Engineer: The target is a bacterial DUF4440 domain-containing protein, with the sequence: MNDHPDLIDFEHRGWAALSSSPEQAKAFYSSILADDAQMLFPGEMRLVGKQEILEMMGGLPWQSFQISDVQQIALSDTGRVITYKVIAQRTGSDPYRALICSVYALRGGVWQLVVHQQTRA

The starting minibinder is: GFTMADLRELHRRILAGIEARGRGDDAPLLQALKDLILKAPLKEETKYMARFLSISVAFDEKISVEEIRRQFAELQPKAERDVREALAAAQ

Predicted starting complex, target first:
Amino acid sequence: MNDHPDLIDFEHRGWAALSSSPEQAKAFYSSILADDAQMLFPGEMRLVGKQEILEMMGGLPWQSFQISDVQQIALSDTGRVITYKVIAQRTGSDPYRALICSVYALRGGVWQLVVHQQTRA
Amino acid sequence: GFTMADLRELHRRILAGIEARGRGDDAPLLQALKDLILKAPLKEETKYMARFLSISVAFDEKISVEEIRRQFAELQPKAERDVREALAAAQ
Repeated sequence: MNDHPDLIDFEHRGWAALSSSPEQAKAFYSSILADDAQMLFPGEMRLVGKQEILEMMGGLPWQSFQISDVQQIALSDTGRVITYKVIAQRTGSDPYRALICSVYALRGGVWQLVVHQQTRA
Repeated sequence: GFTMADLRELHRRILAGIEARGRGDDAPLLQALKDLILKAPLKEETKYMARFLSISVAFDEKISVEEIRRQFAELQPKAERDVREALAAAQ
């Protein structure tokens, strides 16, 4: 079977997991994060390494999200960048709007998320 | 290991961070909350409260300083209790 992971699908599944429960979010990201991954969030919030990222997961889930304007950049046979716009809503808050950049690398035959950055729009 | 003095310092950093947020700078508060979540021996309920506050500060630009103070006032005694219990269990 000649399966390639749909990296855009990984982004959707990540937001869906963050909209479900801490356990589901941790399970999904544990399956795709590189050990040396980093996440960058508004307010200079930087998470470094898979363990730190997983430990910070499990806050208030998103009520809904919409992904649009998806683009993909092939850096090489082993490097991909996914960019998109997200609008996400938590109960009782104004919508969160951001531009997303996710960098994936093929390591040991497995595509892994290496960098995820959210820039508030 | 982690001590009650370490917790008091993190709480001082959180209070200073709330003041900085009042001046438009979220970074000190978010860093202090991250350190609390990652370093203090908290029960999961208390970690959830700290994550909730961190997410609110990072993603809800309109949350008031008063609401942040209220949430921290609720969080602080639970964190103190958790750390004291963890230290007692380690003896």

Analyst: Every structure and every change in binding discussed here is a prediction, not a measurement.

Engineer: The first step makes I37H and R51D in the binder. I37 rests on target M56, while R51, though near the like-charged target K26, forms a salt bridge with target E55 and hydrogen-bonds to the backbone of target E55 and M57.

Analyst: Predicted binding is far weaker, and the start remains the baseline. No reliable bound arrangement emerges. Aspartate would plausibly repel target E55, and histidine is a more polar partner for methionine, but their effects can't be separated.

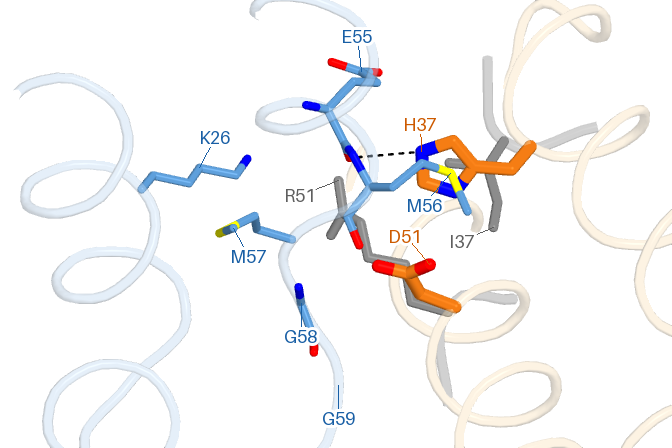
R51D and I37H near target K26, E55, M56 and M57, with old side chains gray, new ones orange and target residues blue. Only one of the repeated predictions is pictured each time, with dashes for its possible hydrogen bonds; the text follows the consensus of the predictions, so the two can differ.

Engineer: What about A27F and L30Y, in helix 2? A27 touches target E44, and L30 lies against target G43 and M45.

Analyst: The pair scores far below the baseline. F27 still meets target E44, but Y30 loses target G43, and binder R51 loses its hydrogen bond to target M57. The rings may fit poorly against this turn of the target.

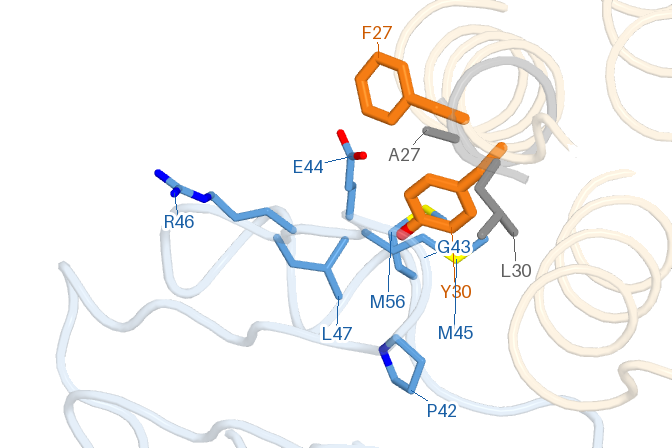
L30Y and A27F beside target G43, E44 and M45.

Engineer: Suppose those touching target E44 and M56 both become valine, with A27V and I37V?

Analyst: Computed binding goes down. V27 adds target G43 and V37 still reaches target M56, but binder K34 and R51 lose their salt bridges to target E52 and E55. A small shift in how the helices sit may be responsible.

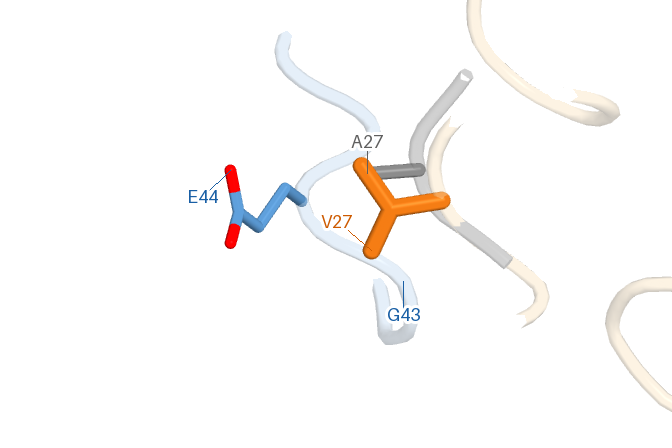
A27V beside target G43 and E44.

Engineer: Next come I37R and F59V. I37 contacts target M56, and F59, in helix 3, nestles against target F41, W62 and Y96.

Analyst: These are predicted to diminish binding sharply, and the binder finds no convincing placement. Valine probably can't fill the aromatic patch, while arginine brings charge to a nonpolar contact. Either could be enough.

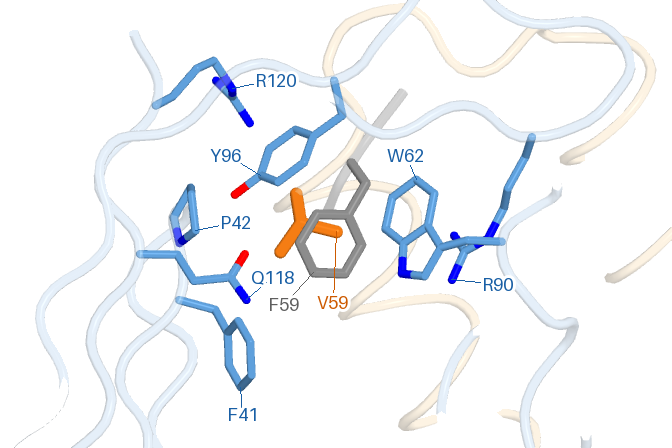
F59V among target F41, W62 and Y96.

Engineer: And Y48W with F52I? Y48 lies over target G58 and G59, and F52 against target L60.

Analyst: Predicted binding is essentially unchanged, so the baseline stays. W48 keeps only target G59, while I52 touches target G59 and L60. This loop seems to accept different hydrophobic shapes.

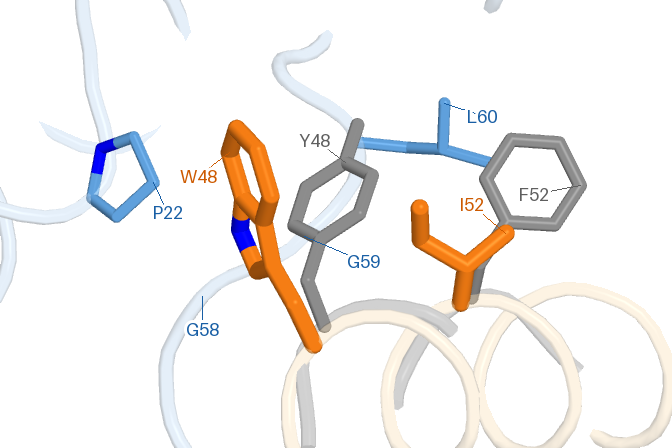
Y48W and F52I along target G58, G59 and L60.

Engineer: Now take L38V, S56D and A58L. L38 contacts target E52, E55 and M56, S56 has no stable partner, and the backbone of A58 hydrogen-bonds to target R120.

Analyst: This design is predicted to bind more tightly, and it becomes the baseline. L58 keeps that bond and adds packing against target F41 and P42. V38 only grazes its neighbors, D56 has no steady partner, and binder E44 gains a salt bridge to target K26. Covering more nonpolar surface with leucine is a plausible reason, though no mutation is isolated.

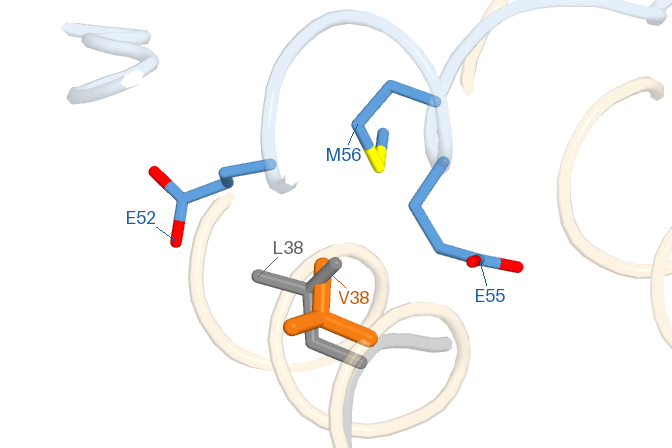
L38V facing target E52, E55 and M56.

Engineer: What happens with A5E and I55G? A5, in helix 1, makes no lasting target contact, and I55 sits against target G59 and R90.

Analyst: Computed binding goes up, and both carry forward. E5 stays off the interface, G55 hardly reaches target R90, and binder D60 now rests on target S93 without its hydrogen bond. These changes don't explain the gain. In this baseline, binder D56 also forms a salt bridge with target R90.

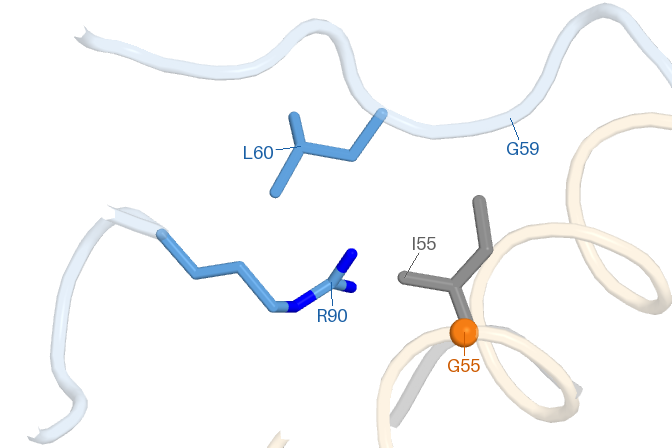
I55G near target G59, L60 and R90.

Engineer: The next step is S54E with D60H. S54 only brushes target M45 and M56, and D60, in the loop after helix 3, touches target S93.

Analyst: Predicted binding is much weaker. E54 reaches both methionines and H60 stays on target S93, but the bridge from binder D56 to target R90 disappears. Placing a carboxylate against nonpolar side chains probably costs more than the added contact returns.

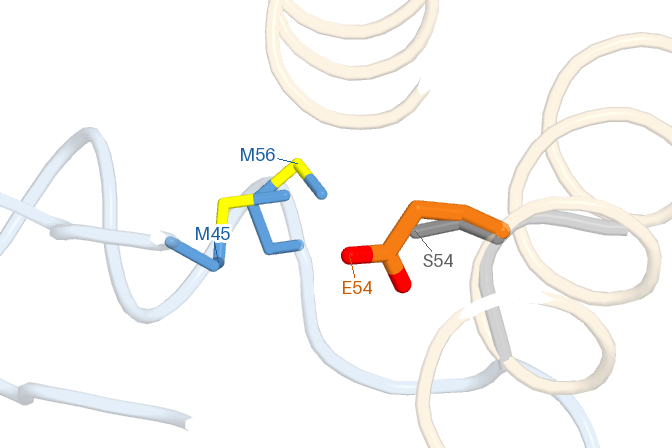
S54E against target M45 and M56.

Engineer: How about L30V and I37M? L30 contacts target G43 and M45, and I37 now touches target E55 as well as M56.

Analyst: Computed binding drops steeply. V30 keeps both partners, but M37 keeps only target M56. Binder K34 loses target M56, and binder R51 its bridge to target E55. Both replacements are hydrophobic, which suggests that shape matters too.

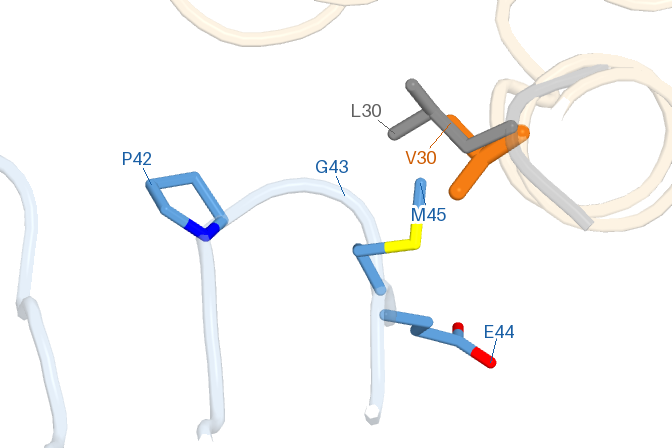
L30V beside target G43 and M45.

Engineer: Then consider Y48N, F59Q and E61R. Y48 covers target G59 and L60, F59 meets target F41, W62 and Y96, and E61 forms a salt bridge with target R120.

Analyst: The trio scores below the baseline. N48 only skims target G58, and Q59 loses target F41, though it hydrogen-bonds to target R90. R61 puts positive charge beside target R120. Reduced aromatic packing and charge repulsion could both contribute.

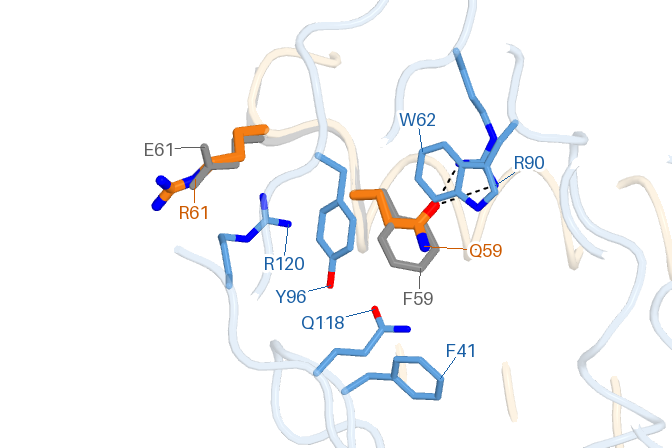
F59Q and E61R near target F41, W62, R90, Y96 and R120.

Engineer: What of E44L and E61N? These binder glutamates form salt bridges with target K26 and R120, respectively.

Analyst: That design is predicted to bind far more weakly. L44 has no steady partner, N61 scarcely meets target R120, and binder D56 loses its bridge to target R90. The target's basic residues appear to favor acidic partners.

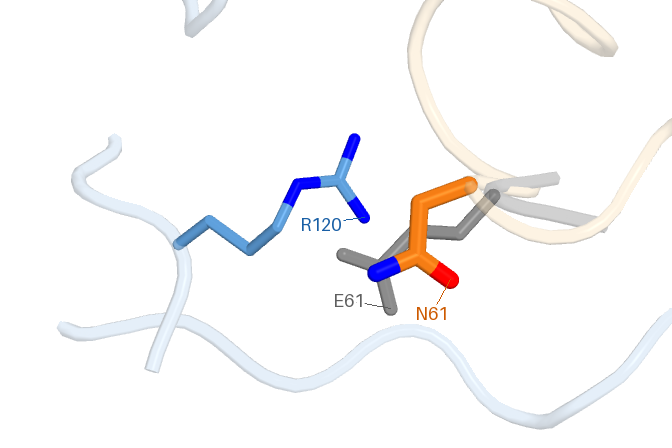
E61N next to target R120.

Engineer: Next are L30I, I37N and E61D. L30 touches target G43 and M45, I37 touches target E55 and M56, and E61 pairs with target R120.

Analyst: They are predicted to diminish binding greatly. I30 keeps its partners and D61 its salt bridge, but N37 retains only target M56, and binder E44 loses its bridge to target K26. A polar amide against methionine is one suspect, though the subtler mutations may also matter.

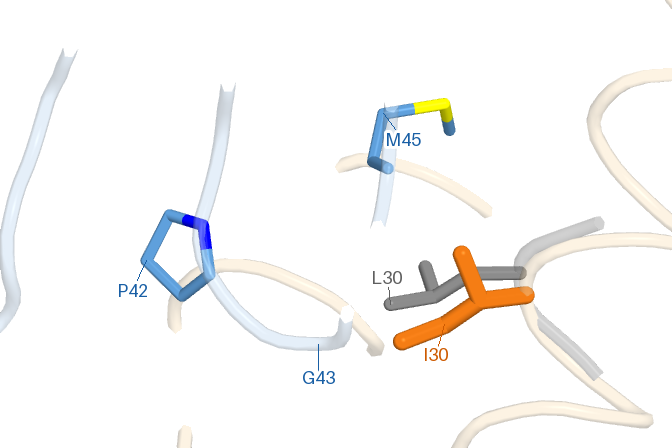
L30I beside target P42, G43 and M45.

Engineer: And F52N with S54F? F52 leans on target L60, while S54 makes only glancing contact with target M45 and M56.

Analyst: The pair is predicted to boost binding, giving a new baseline. N52 stays against target L60 and hydrogen-bonds to its backbone, and F54 packs against both methionines. Exposed loop backbone suits an amide, and methionine suits an aromatic ring, so either or both may help.

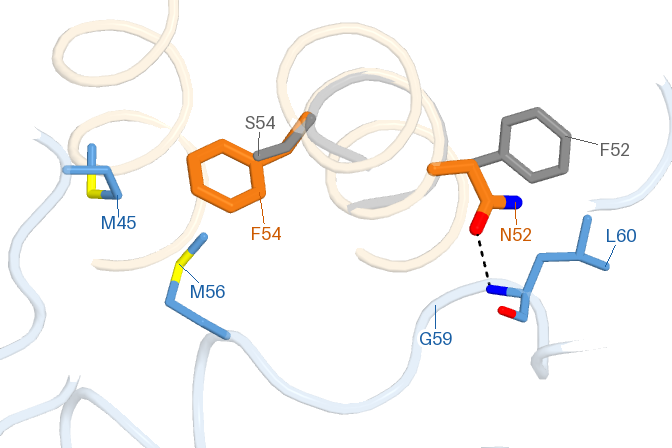
F52N and S54F with target M45, M56 and L60.

Engineer: Now I37W and F54N. I37 contacts target M56, and F54 contacts target M45 and M56.

Analyst: This scores far below the baseline. W37 reaches both methionines, but N54 hardly touches them, and binder K47 loses its salt bridge to target E55. Bulk at 37 apparently doesn't substitute for the ring at 54, and may itself disturb the fit.

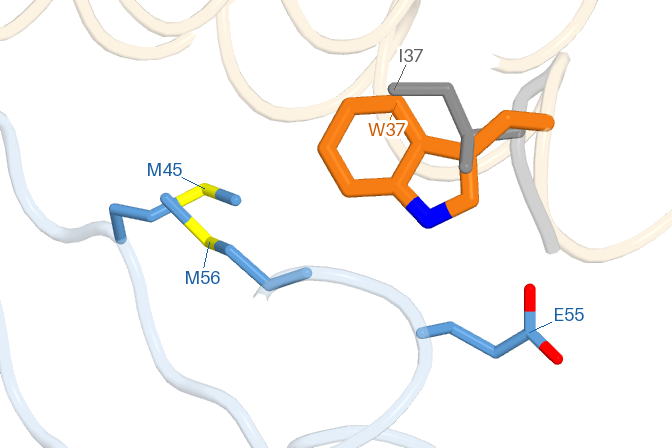
I37W near target M45, E55 and M56.

Engineer: What do A27V, D60P and K62Q do? A27 touches target E44, D60 touches target S93, and K62 forms a salt bridge with target D94.

Analyst: Predicted binding is weaker. V27 adds target G43 and P60 adds target R90, but Q62 touches target D94 without the bridge, and binder L30 loses target M45. The extra contacts seem not to offset those losses.

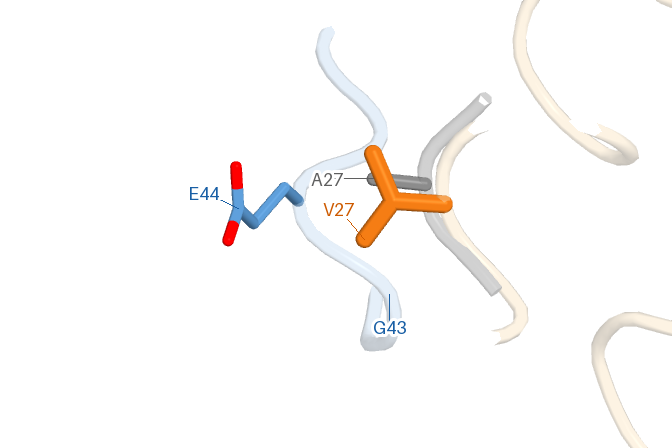
A27V alongside target G43 and E44.

Engineer: Take I37D, F59L and D60I. I37 rests on target M56, F59 now on target W62, R90 and Y96, and D60 on target S93.

Analyst: Computed binding falls a long way, with no trustworthy bound structure. A charge against methionine and a lost aromatic ring are plausible causes, but there are no contacts to check.

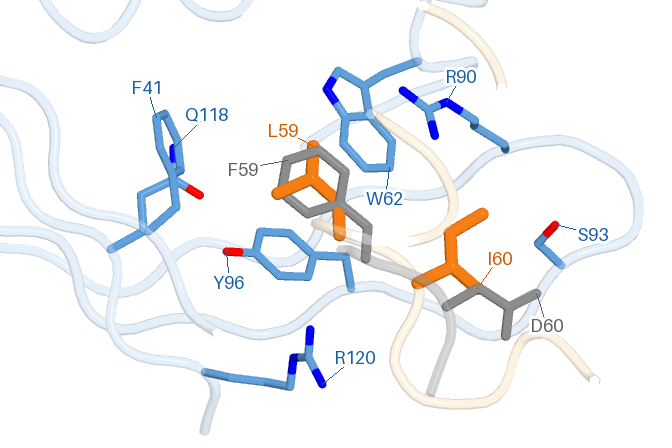
F59L and D60I near target W62, R90, S93 and Y96.

Engineer: How do L30Y and K62A fare? L30 lies on target G43 and M45, and K62 pairs with target D94.

Analyst: The design is predicted to bind more weakly. Y30 keeps both partners, but A62 loses steady contact with the target, and binder A27 leaves target E44. The missing salt bridge and the bulkier ring may share the cost.

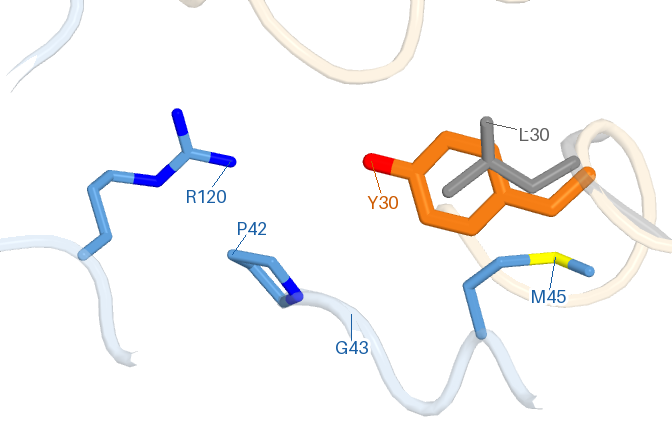
L30Y beside target G43 and M45.

Engineer: What about M4E, G55W and E74A? M4 and E74, in helices 1 and 4, have no stable target contacts, and G55 just grazes target R90.

Analyst: It scores about level with the baseline, which stays. E4 and A74 remain off the interface. W55 meets target F41 and hydrogen-bonds to the backbone of target M56, while binder Y48 loses target L60. There is apparently room at 55, so the earlier gain with glycine needn't reflect a preference for small size.

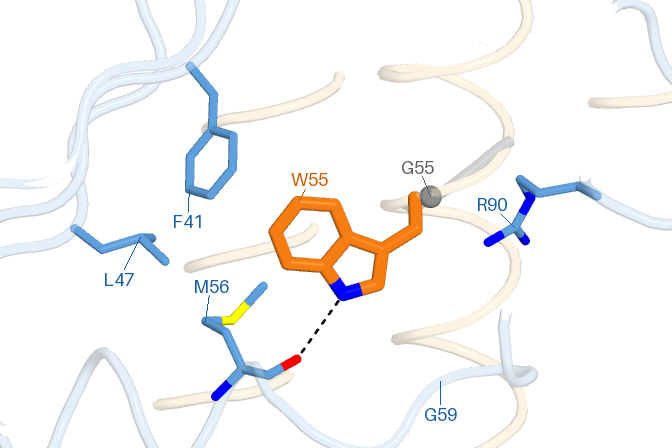
G55W near target F41, M56 and R90.

Engineer: And R8E with A16E? Both sit in helix 1 without a steady target partner.

Analyst: Computed binding hardly moves, and the baseline holds. Neither glutamate engages the target, so added negative charge here seems to matter little.

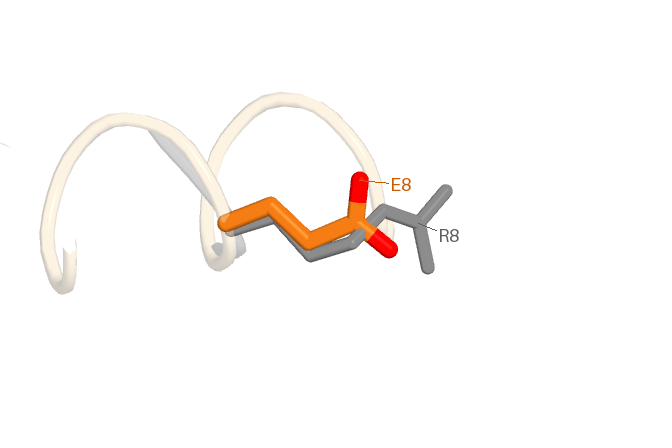
R8E, with no target residue close enough to be drawn.

Engineer: Which design is best overall?

Analyst: The one carrying A5E, L38V, F52N, S54F, I55G, S56D and A58L. Its predicted binding is far stronger than the start's, and its interface is modelled with confidence. Its sequence is: GFTMEDLRELHRRILAGIEARGRGDDAPLLQALKDLIVKAPLKEETKYMARNLFGDVLFDEKISVEEIRRQFAELQPKAERDVREALAAAQ

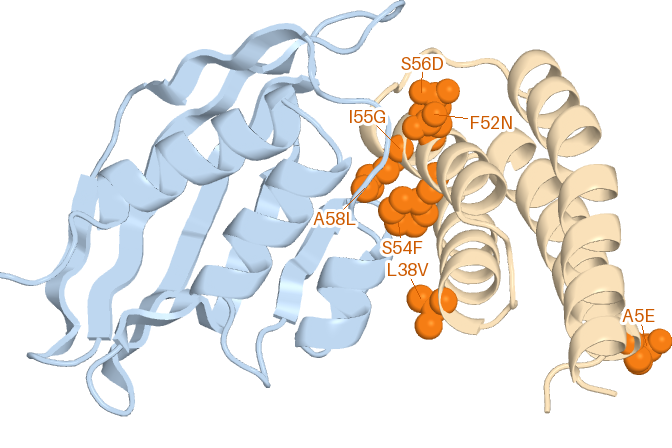
The final complex, with the target pale blue, the binder pale orange and side chains that differ from the start as orange spheres.

Engineer: So what does this target want from a binder?

Analyst: The predictions favor a nonpolar center on helices 2 and 3, with matched charges around it. Mutations came in groups, so individual preferences are inferences. Binder L30, I37 and F54 cover target M45 and M56, L58 covers target F41 and P42, and aromatic F59 meets target W62 and Y96. Binder Y48 lies along the target's glycine-rich loop, where N52 offers a hydrogen bond to the backbone of target L60.

Around these, the predictions favor positive binder residues at 34, 47, 51 and 62, facing target E52, E55 and D94, and negative ones at 44, 56 and 61, facing target K26, R90 and R120. Position 55 and the helix 1 sites tried look tolerant.

They argue against polar side chains at binder position 54, anything larger than alanine at 27, and removing or reversing the paired charges. Every design that replaces L30, I37 or F59 is predicted to bind more weakly, even with hydrophobic substitutes, so those are best kept.